Researcher: A tryptophan on a strand marks this site on MXAN_1729, a UPF0386 protein from Myxococcus xanthus. The binder is a nanobody.

The target sequence is: MNVSRKELRVLNVLAQGGRILKHKDENGRLTHVACVTPEGWQLSLCTLEVFQQLKRRKLISSVKGGPYLITRLGLQALCGSSKTR

The starting design is: AVQLQASGGGFVQPGGSLRLSCAASGFTFSSGVMGWFRQAPGKEREFVSAINTGSGKTYYADSVKGRFTISRDNSKNTVYLQMNSLRAEDTATYYCARTDFYSRSGPLPISAYDVWGQGTQVTVSS

Structure prediction before any mutation:
Amino acid sequence: MNVSRKELRVLNVLAQGGRILKHKDENGRLTHVACVTPEGWQLSLCTLEVFQQLKRRKLISSVKGGPYLITRLGLQALCGSSKTR
Amino acid sequence: AVQLQASGGGFVQPGGSLRLSCAASGFTFSSGVMGWFRQAPGKEREFVSAINTGSGKTYYADSVKGRFTISRDNSKNTVYLQMNSLRAEDTATYYCARTDFYSRSGPLPISAYDVWGQGTQVTVSS
Repeated sequence: MNVSRKELRVLNVLAQGGRILKHKDENGRLTHVACVTPEGWQLSLCTLEVFQQLKRRKLISSVKGGPYLITRLGLQALCGSSKTR
Repeated sequence: AVQLQASGGGFVQPGGSLRLSCAASGFTFSSGVMGWFRQAPGKEREFVSAINTGSGKTYYADSVKGRFTISRDNSKNTVYLQMNSLRAEDTATYYCARTDFYSRSGPLPISAYDVWGQGTQVTVSS
């Protein structure tokens, strides 16, 4: 599976214990996402576009609207990017 | 690969000025944080200034505030540090560095920076 540099960077943060949080306005509309390390640092390249691509490809998921975390498929994409399949 | 090239160091008298440059390659420059750090002999590397290349927000160490100005030119993938009113205490090797991370509460610790340029020497002496 071919993933972009930005997607790999996000997946790597998540694999190290990070999470993606959704932020909504007072009307419930999604305004941005925050990809956050365990230390609380935000990854600047995790845009809504990058988040949606990861979600569509099922490399990240959440349970009951909680934080987004890396999936088994996402972990495989990280391993695949460093070796030939 | 991401690479940073720092330049513009030299010898100046107290009260003089220098402009440092840090040219970046191998990534999209308009996101992330670029920082300047310095290290004098026998001292720890210390924060000088940083700029979020996306938002343009700037940060300065107290010791340089009002004398140094950080800026960016995203079309050239370059950040600059204009150093005015230089003092002997500003003598150090100056390093540029980059991180993909940021915090709303201020500049990140040195450990957050994972791409580093080679240093450029600034010597302020009478």

How do they meet?

Modeller: All structures and binding outcomes here are computed predictions, not measurements. The binder's CDR3 loop forms the interface. Its Leu108, Pro109 and Ala112 gather around the target's Trp41, while Phe101 lies against target Arg9, Val13, Thr37, Trp41, Gln42 and Leu43. Binder Asp100 and Tyr102 form backbone-to-backbone hydrogen bonds with target Ser44 and Gln42, respectively. Binder Asp100 and Asp114 both make salt bridges to target Arg9.

Researcher: With that as the current lead, what does L108K/P109T do?

Modeller: It is expected to reduce affinity. Thr109 still rests on target Trp41, but Lys108 loses leucine's contact there. The binder's Asp114 salt bridge and Phe101 contact with Gln42 also go, although contacts appear with target Arg5, Ser44 and Leu45. Lysine may suit this patch poorly, but the substitutions are not separated.

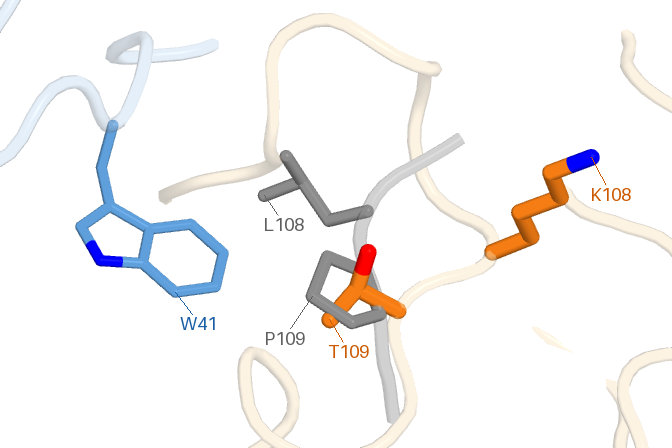
L108K/P109T near target Trp41, with the old binder overlaid on the new pose, old side chains gray, new ones orange and target residues blue. Here and below, any dashes link polar atoms that lie close in one sampled model; the text follows the consensus of the predictions, so the two can differ.

Researcher: What about S111M/D114Y?

Modeller: This is a far poorer predicted binder, with no reliable placement on the target. Binder Ser111 only grazes Trp41 in the current lead, whereas Asp114 pairs with target Arg9. Losing that negative charge could matter, as could the added bulk at either position.

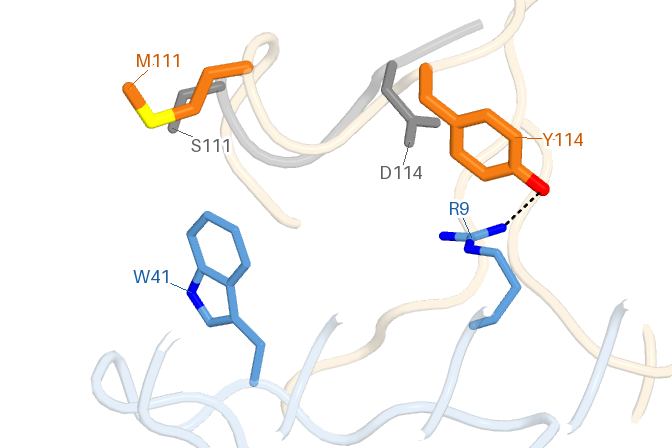
S111M/D114Y with target Arg9 and Trp41.

Researcher: And S31R, in CDR1?

Modeller: It is computed to be probably unfavorable. A faint contact with target Ser44 becomes a hydrogen bond from the binder's backbone, while Phe101 loses target Gln42. The new bond makes no use of arginine's side chain.

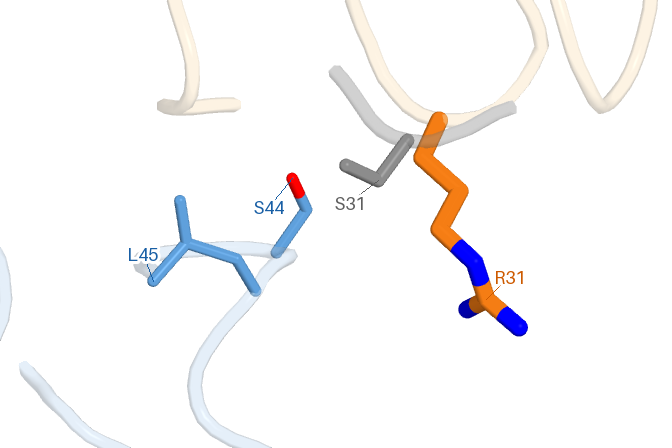
S31R with target Ser44 and Leu45.

Researcher: How does F27Y fare?

Modeller: Predicted affinity is about the same. Binder Phe27 has no consistent target contact, and tyrosine only brushes target Arg5, so the added hydroxyl seems to have little to do.

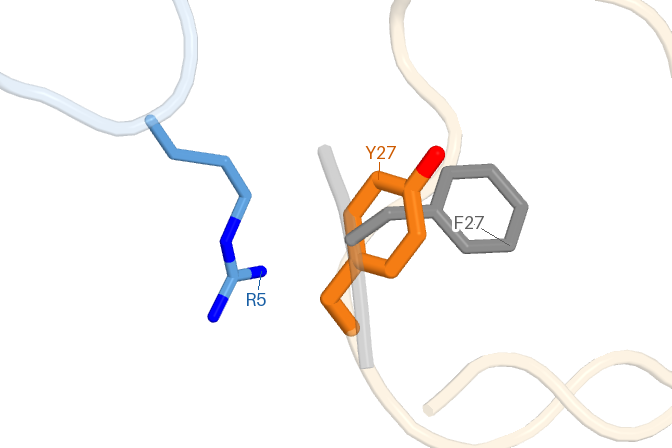
F27Y with target Arg5.

Researcher: What comes of I110A/A112G?

Modeller: The pair is computed to be neutral. Binder position 110 makes no lasting target contact with either residue. Removing the Ala112 methyl leaves only a light touch on target Trp41, and Phe101 loses target Gln42, at no evident net cost.

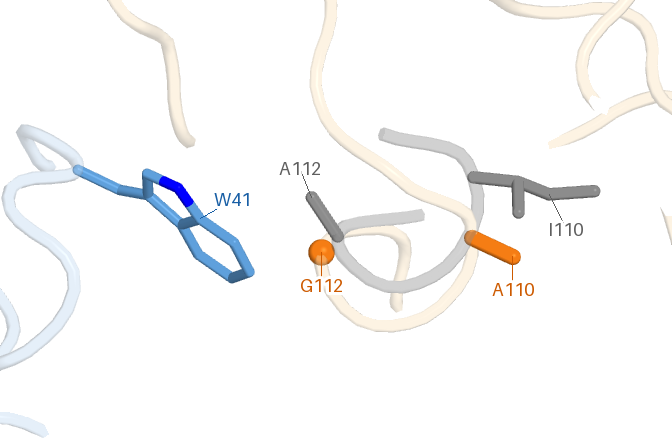
I110A/A112G with target Trp41.

Researcher: And L108I?

Modeller: It is an equally good predicted binder. Isoleucine sits against target Trp41 as leucine does, consistent with their similar size and hydrophobicity. Binder Arg104 gains contact with target Gln42 as Phe101 loses it.

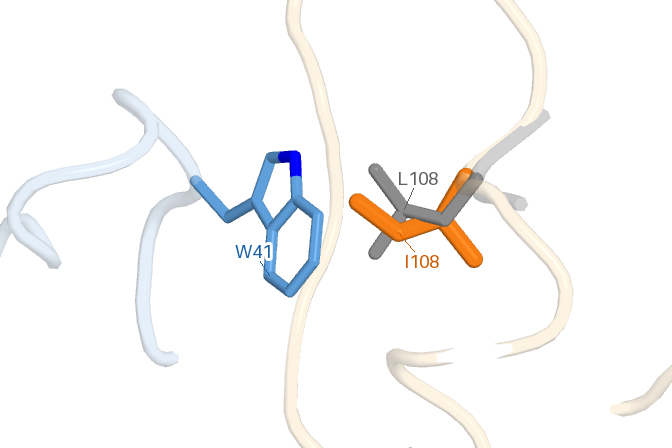
L108I with target Trp41.

Researcher: What does A112G do alone?

Modeller: It is expected to leave affinity much as it is. Contact with target Trp41 thins again, and the backbone of binder Gly26 gains a hydrogen bond to target Arg5. The alanine methyl appears dispensable.

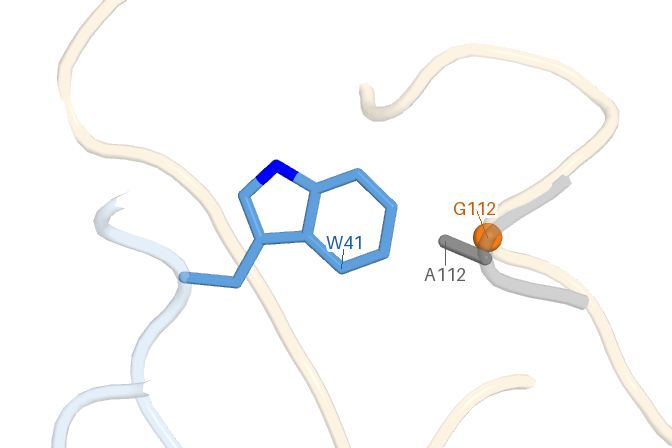
A112G with target Trp41.

Researcher: What about G32Q?

Modeller: Predicted binding hardly moves. Glutamine gives up glycine's marginal contact with target Ser44. Binder Phe29 reaches target Leu45 and Ser31 bonds to target Ser44, perhaps offsetting the loss of the Asp114 salt bridge and the Phe101 contact with Gln42. The starting design remains the current lead.

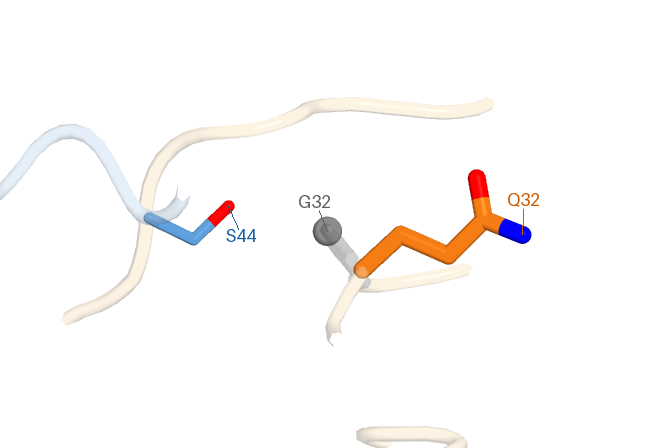
G32Q with target Ser44.

Researcher: And P109Y?

Modeller: It is computed to be strongly unfavorable. Binder Pro109 sits against target Trp41, but the tyrosine variant has no dependable bound structure. Proline is compact and restricts the backbone, so tyrosine may crowd the site or alter the loop's shape.

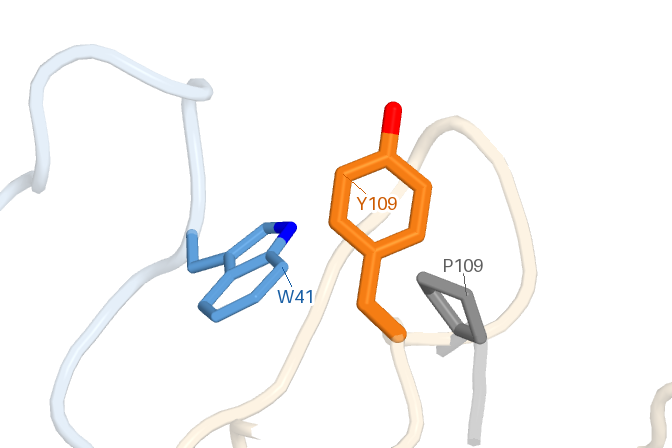
P109Y with target Trp41.

Researcher: What happens with D100F?

Modeller: It is expected to enhance affinity, and becomes the current lead. Position 100 gives up its salt bridge to target Arg9 and its contact with Leu43, but keeps its packing against Arg9 and Leu45 and its backbone bonds to Ser44. An aromatic face can lie against both arginine and leucine, which may outweigh an exposed charge pair. Elsewhere, binder Ser31 gains a backbone bond to Ser44, Phe101 loses Gln42, and binder Arg98 comes near the similarly charged Arg9.

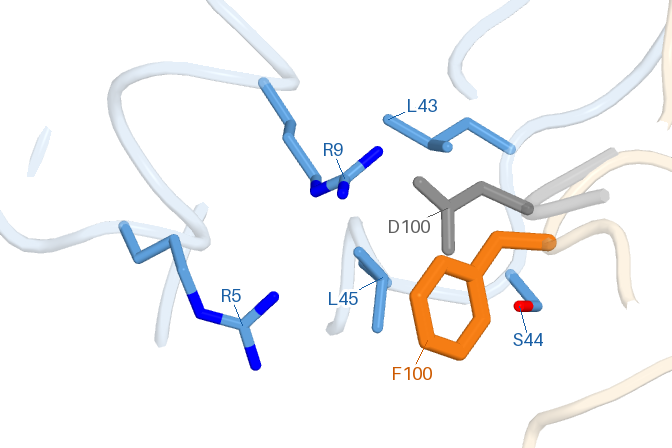
D100F with target Arg5, Arg9, Leu43, Ser44 and Leu45.

Researcher: From there, what does F100T do?

Modeller: It gives a far poorer predicted binder that cannot be placed with confidence. Small, branched threonine probably cannot cover target Arg9 and Leu45 as the ring does, and it lacks aspartate's charge to compensate.

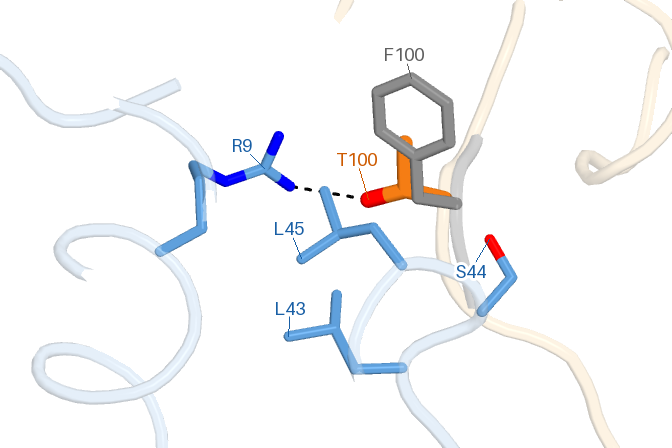
F100T with target Arg9, Leu43, Ser44 and Leu45.

Researcher: And Y102H?

Modeller: This step is computed to be slightly favorable, and is carried forward. Histidine keeps the backbone bond with target Gln42 and the packing against Gln42 and Ser44, while tyrosine's additional hydrogen bond to Gln42 disappears. These contacts do not explain the small gain.

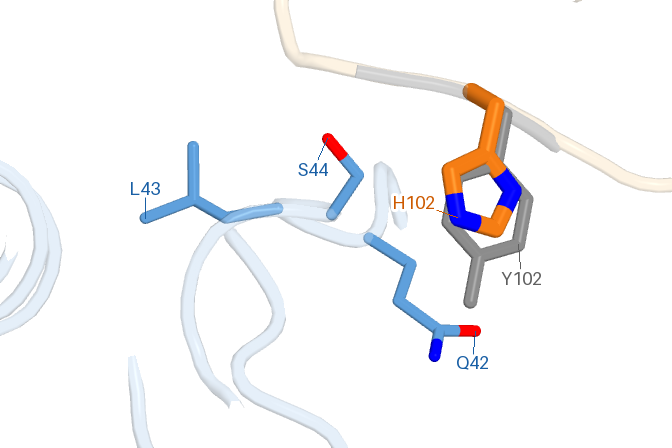
Y102H with target Gln42, Leu43 and Ser44.

Researcher: How does H102R compare?

Modeller: Affinity is expected to fall. Arginine keeps the contacts with target Gln42 but leaves Ser44, suggesting that a ring fits here better than a flexible, charged chain. Binder Ser30 meets target Leu45 and Arg98 no longer sits near target Arg9, but neither change rescues it.

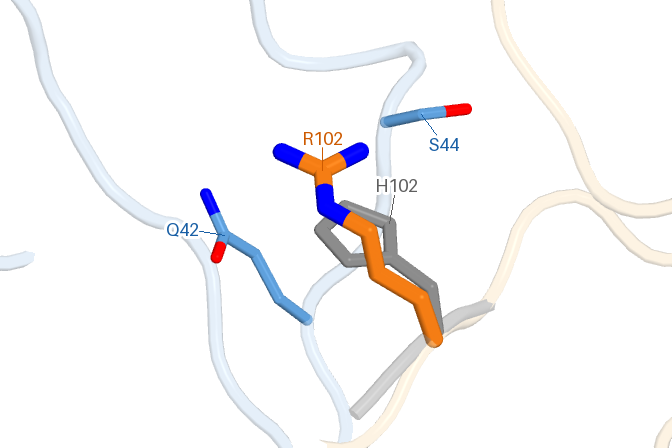
H102R with target Gln42 and Ser44.

Researcher: What about F100H?

Modeller: It is expected to reduce affinity sharply. Histidine keeps phenylalanine's contacts with target Arg9, Ser44 and Leu45, and even adds a hydrogen bond to Arg9. However, binder Asp114 loses its salt bridge, and binder Arg98 now neighbors target Arg5 instead of Arg9. The lost bridge and the smaller, more polar ring may both contribute.

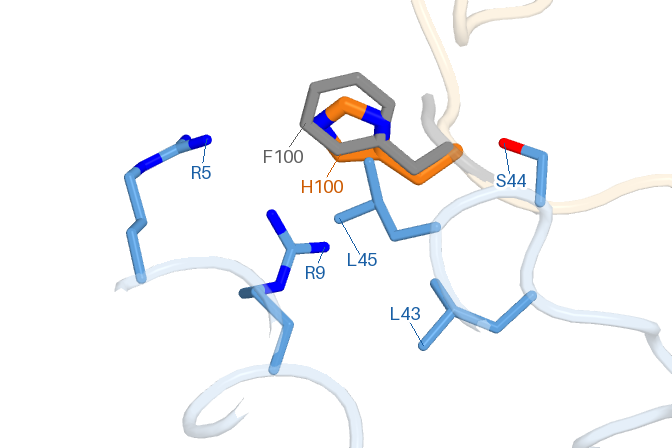
F100H with target Arg5, Arg9, Leu43, Ser44 and Leu45.

Researcher: And V33I/F100D?

Modeller: The result is a far poorer predicted binder. Binder position 33 has no stable target contact before or after. Asp100 forms salt bridges with target Arg5 and Arg9 but lacks the ring's packing on Arg9. Binder Ser31 loses its bond to Ser44, while contacts with target Gln42 grow. Although Ile33 could contribute, this agrees with the D100F step, where packing seems to count for more than charge pairing.

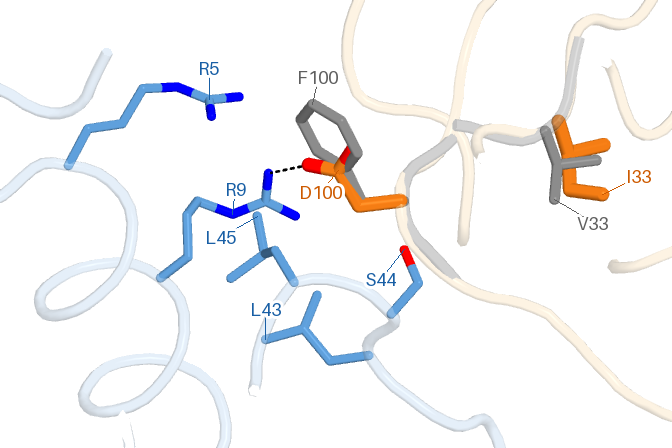
V33I/F100D with target Arg5, Arg9, Leu43, Ser44 and Leu45.

Researcher: What comes of H102F/L108I?

Modeller: The pair is computed to be favorable, and both substitutions enter the current lead. The contacts stay the same: Phe102 with target Gln42 and Ser44, and Ile108 with target Trp41. L108I alone is neutral in the starting design, which hints that the nonpolar ring helps, but H102F is not isolated.

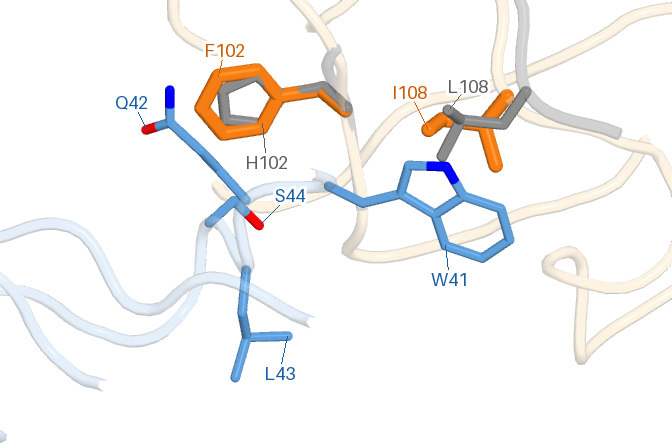
H102F/L108I with target Trp41, Gln42, Leu43 and Ser44.

Researcher: How about F100E/P109Y?

Modeller: It is expected to reduce affinity greatly, and no trustworthy pose emerges. It replaces both the ring against target Arg9 and Leu45 and the proline against Trp41. Since P109Y alone is very damaging in the starting design, glutamate's share is unclear.

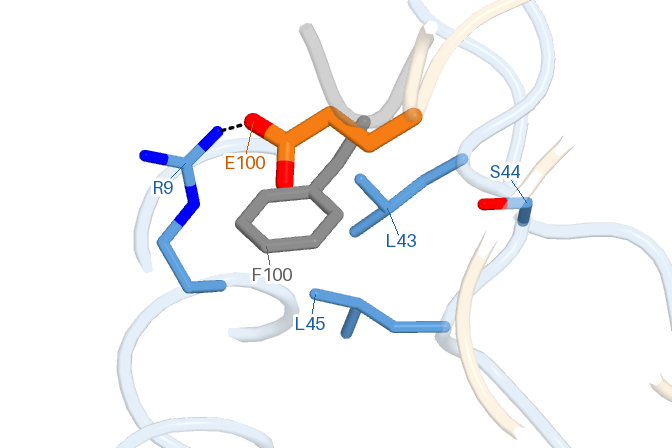
F100E with target Arg9, Leu43, Ser44 and Leu45.

Researcher: And S31F/F100M?

Modeller: This is computed to be strongly unfavorable. Both positions keep their backbone bonds to target Ser44, and Phe31 adds contact with Leu45. Met100 also reaches Leu45 but no longer lies against target Arg9. Methionine may be a poor stand-in for a flat ring, though Phe31 could share the blame.

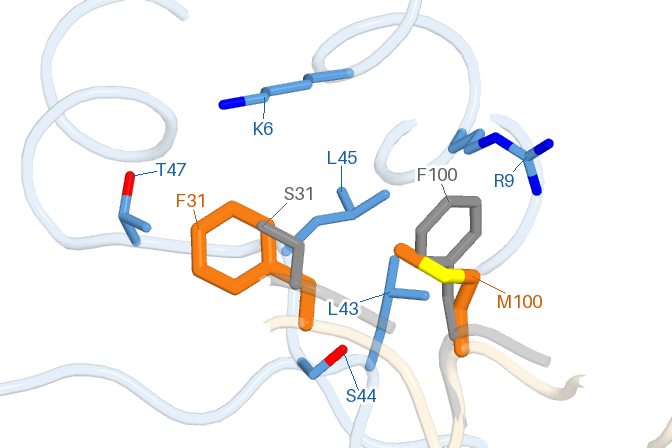
S31F/F100M with target Lys6, Arg9, Leu43, Ser44, Leu45 and Thr47.

Researcher: What does F101I do?

Modeller: It makes a far poorer predicted binder, whose position on the target is uncertain. Binder Phe101 spans target Val13, Thr37, Trp41 and Leu43. Isoleucine is also hydrophobic, but its shorter, branched shape probably cannot fill that space between helix and strands.

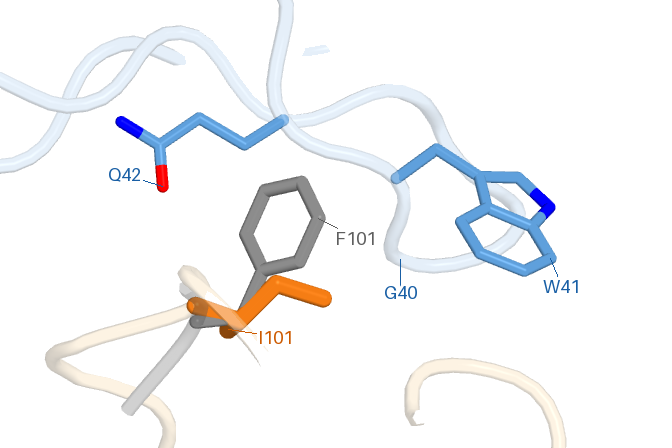
F101I with target Gly40, Trp41 and Gln42, the old binder overlaid on the new pose.

Researcher: Which design is best overall?

Modeller: The one carrying D100F/Y102F/L108I. It is a far better predicted binder than the start, with an interface modelled at moderate confidence.

Its sequence is: AVQLQASGGGFVQPGGSLRLSCAASGFTFSSGVMGWFRQAPGKEREFVSAINTGSGKTYYADSVKGRFTISRDNSKNTVYLQMNSLRAEDTATYYCARTFFFSRSGPIPISAYDVWGQGTQVTVSS

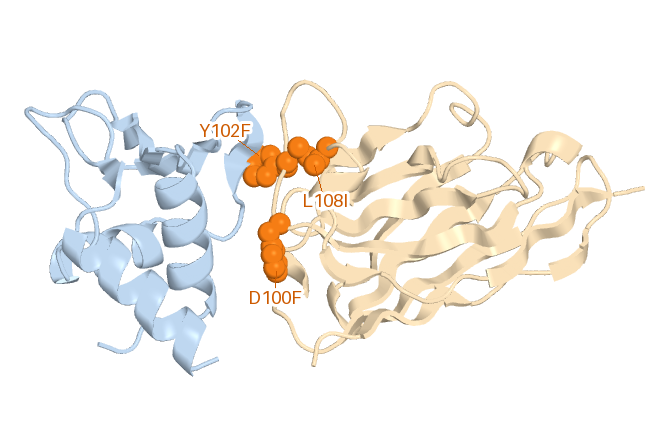
The whole final complex, with the target pale blue, the binder pale orange and side chains that differ from the start as orange spheres.

Researcher: So what does this target want from a binder?

Modeller: The predictions favor a run of aromatic residues in CDR3, held by backbone hydrogen bonds to target Gln42 and Ser44. Phe100 covers target Arg9 and Leu45, Phe101 fills the patch between target Val13 and Trp41, and a ring at 102 lies over Gln42 and Ser44. Around Trp41, they favor keeping binder Pro109 and either leucine or isoleucine at 108, while 112 accepts alanine or glycine. Binder Asp114 is probably worth keeping opposite Arg9, though its role is not isolated.

They disfavor threonine, histidine or aspartate at binder position 100, isoleucine at 101, arginine at 102 and tyrosine at 109, and the CDR1 substitutions show no gain. Here, well-fitted aromatic packing appears to do more for predicted affinity than extra salt bridges or hydrogen bonds.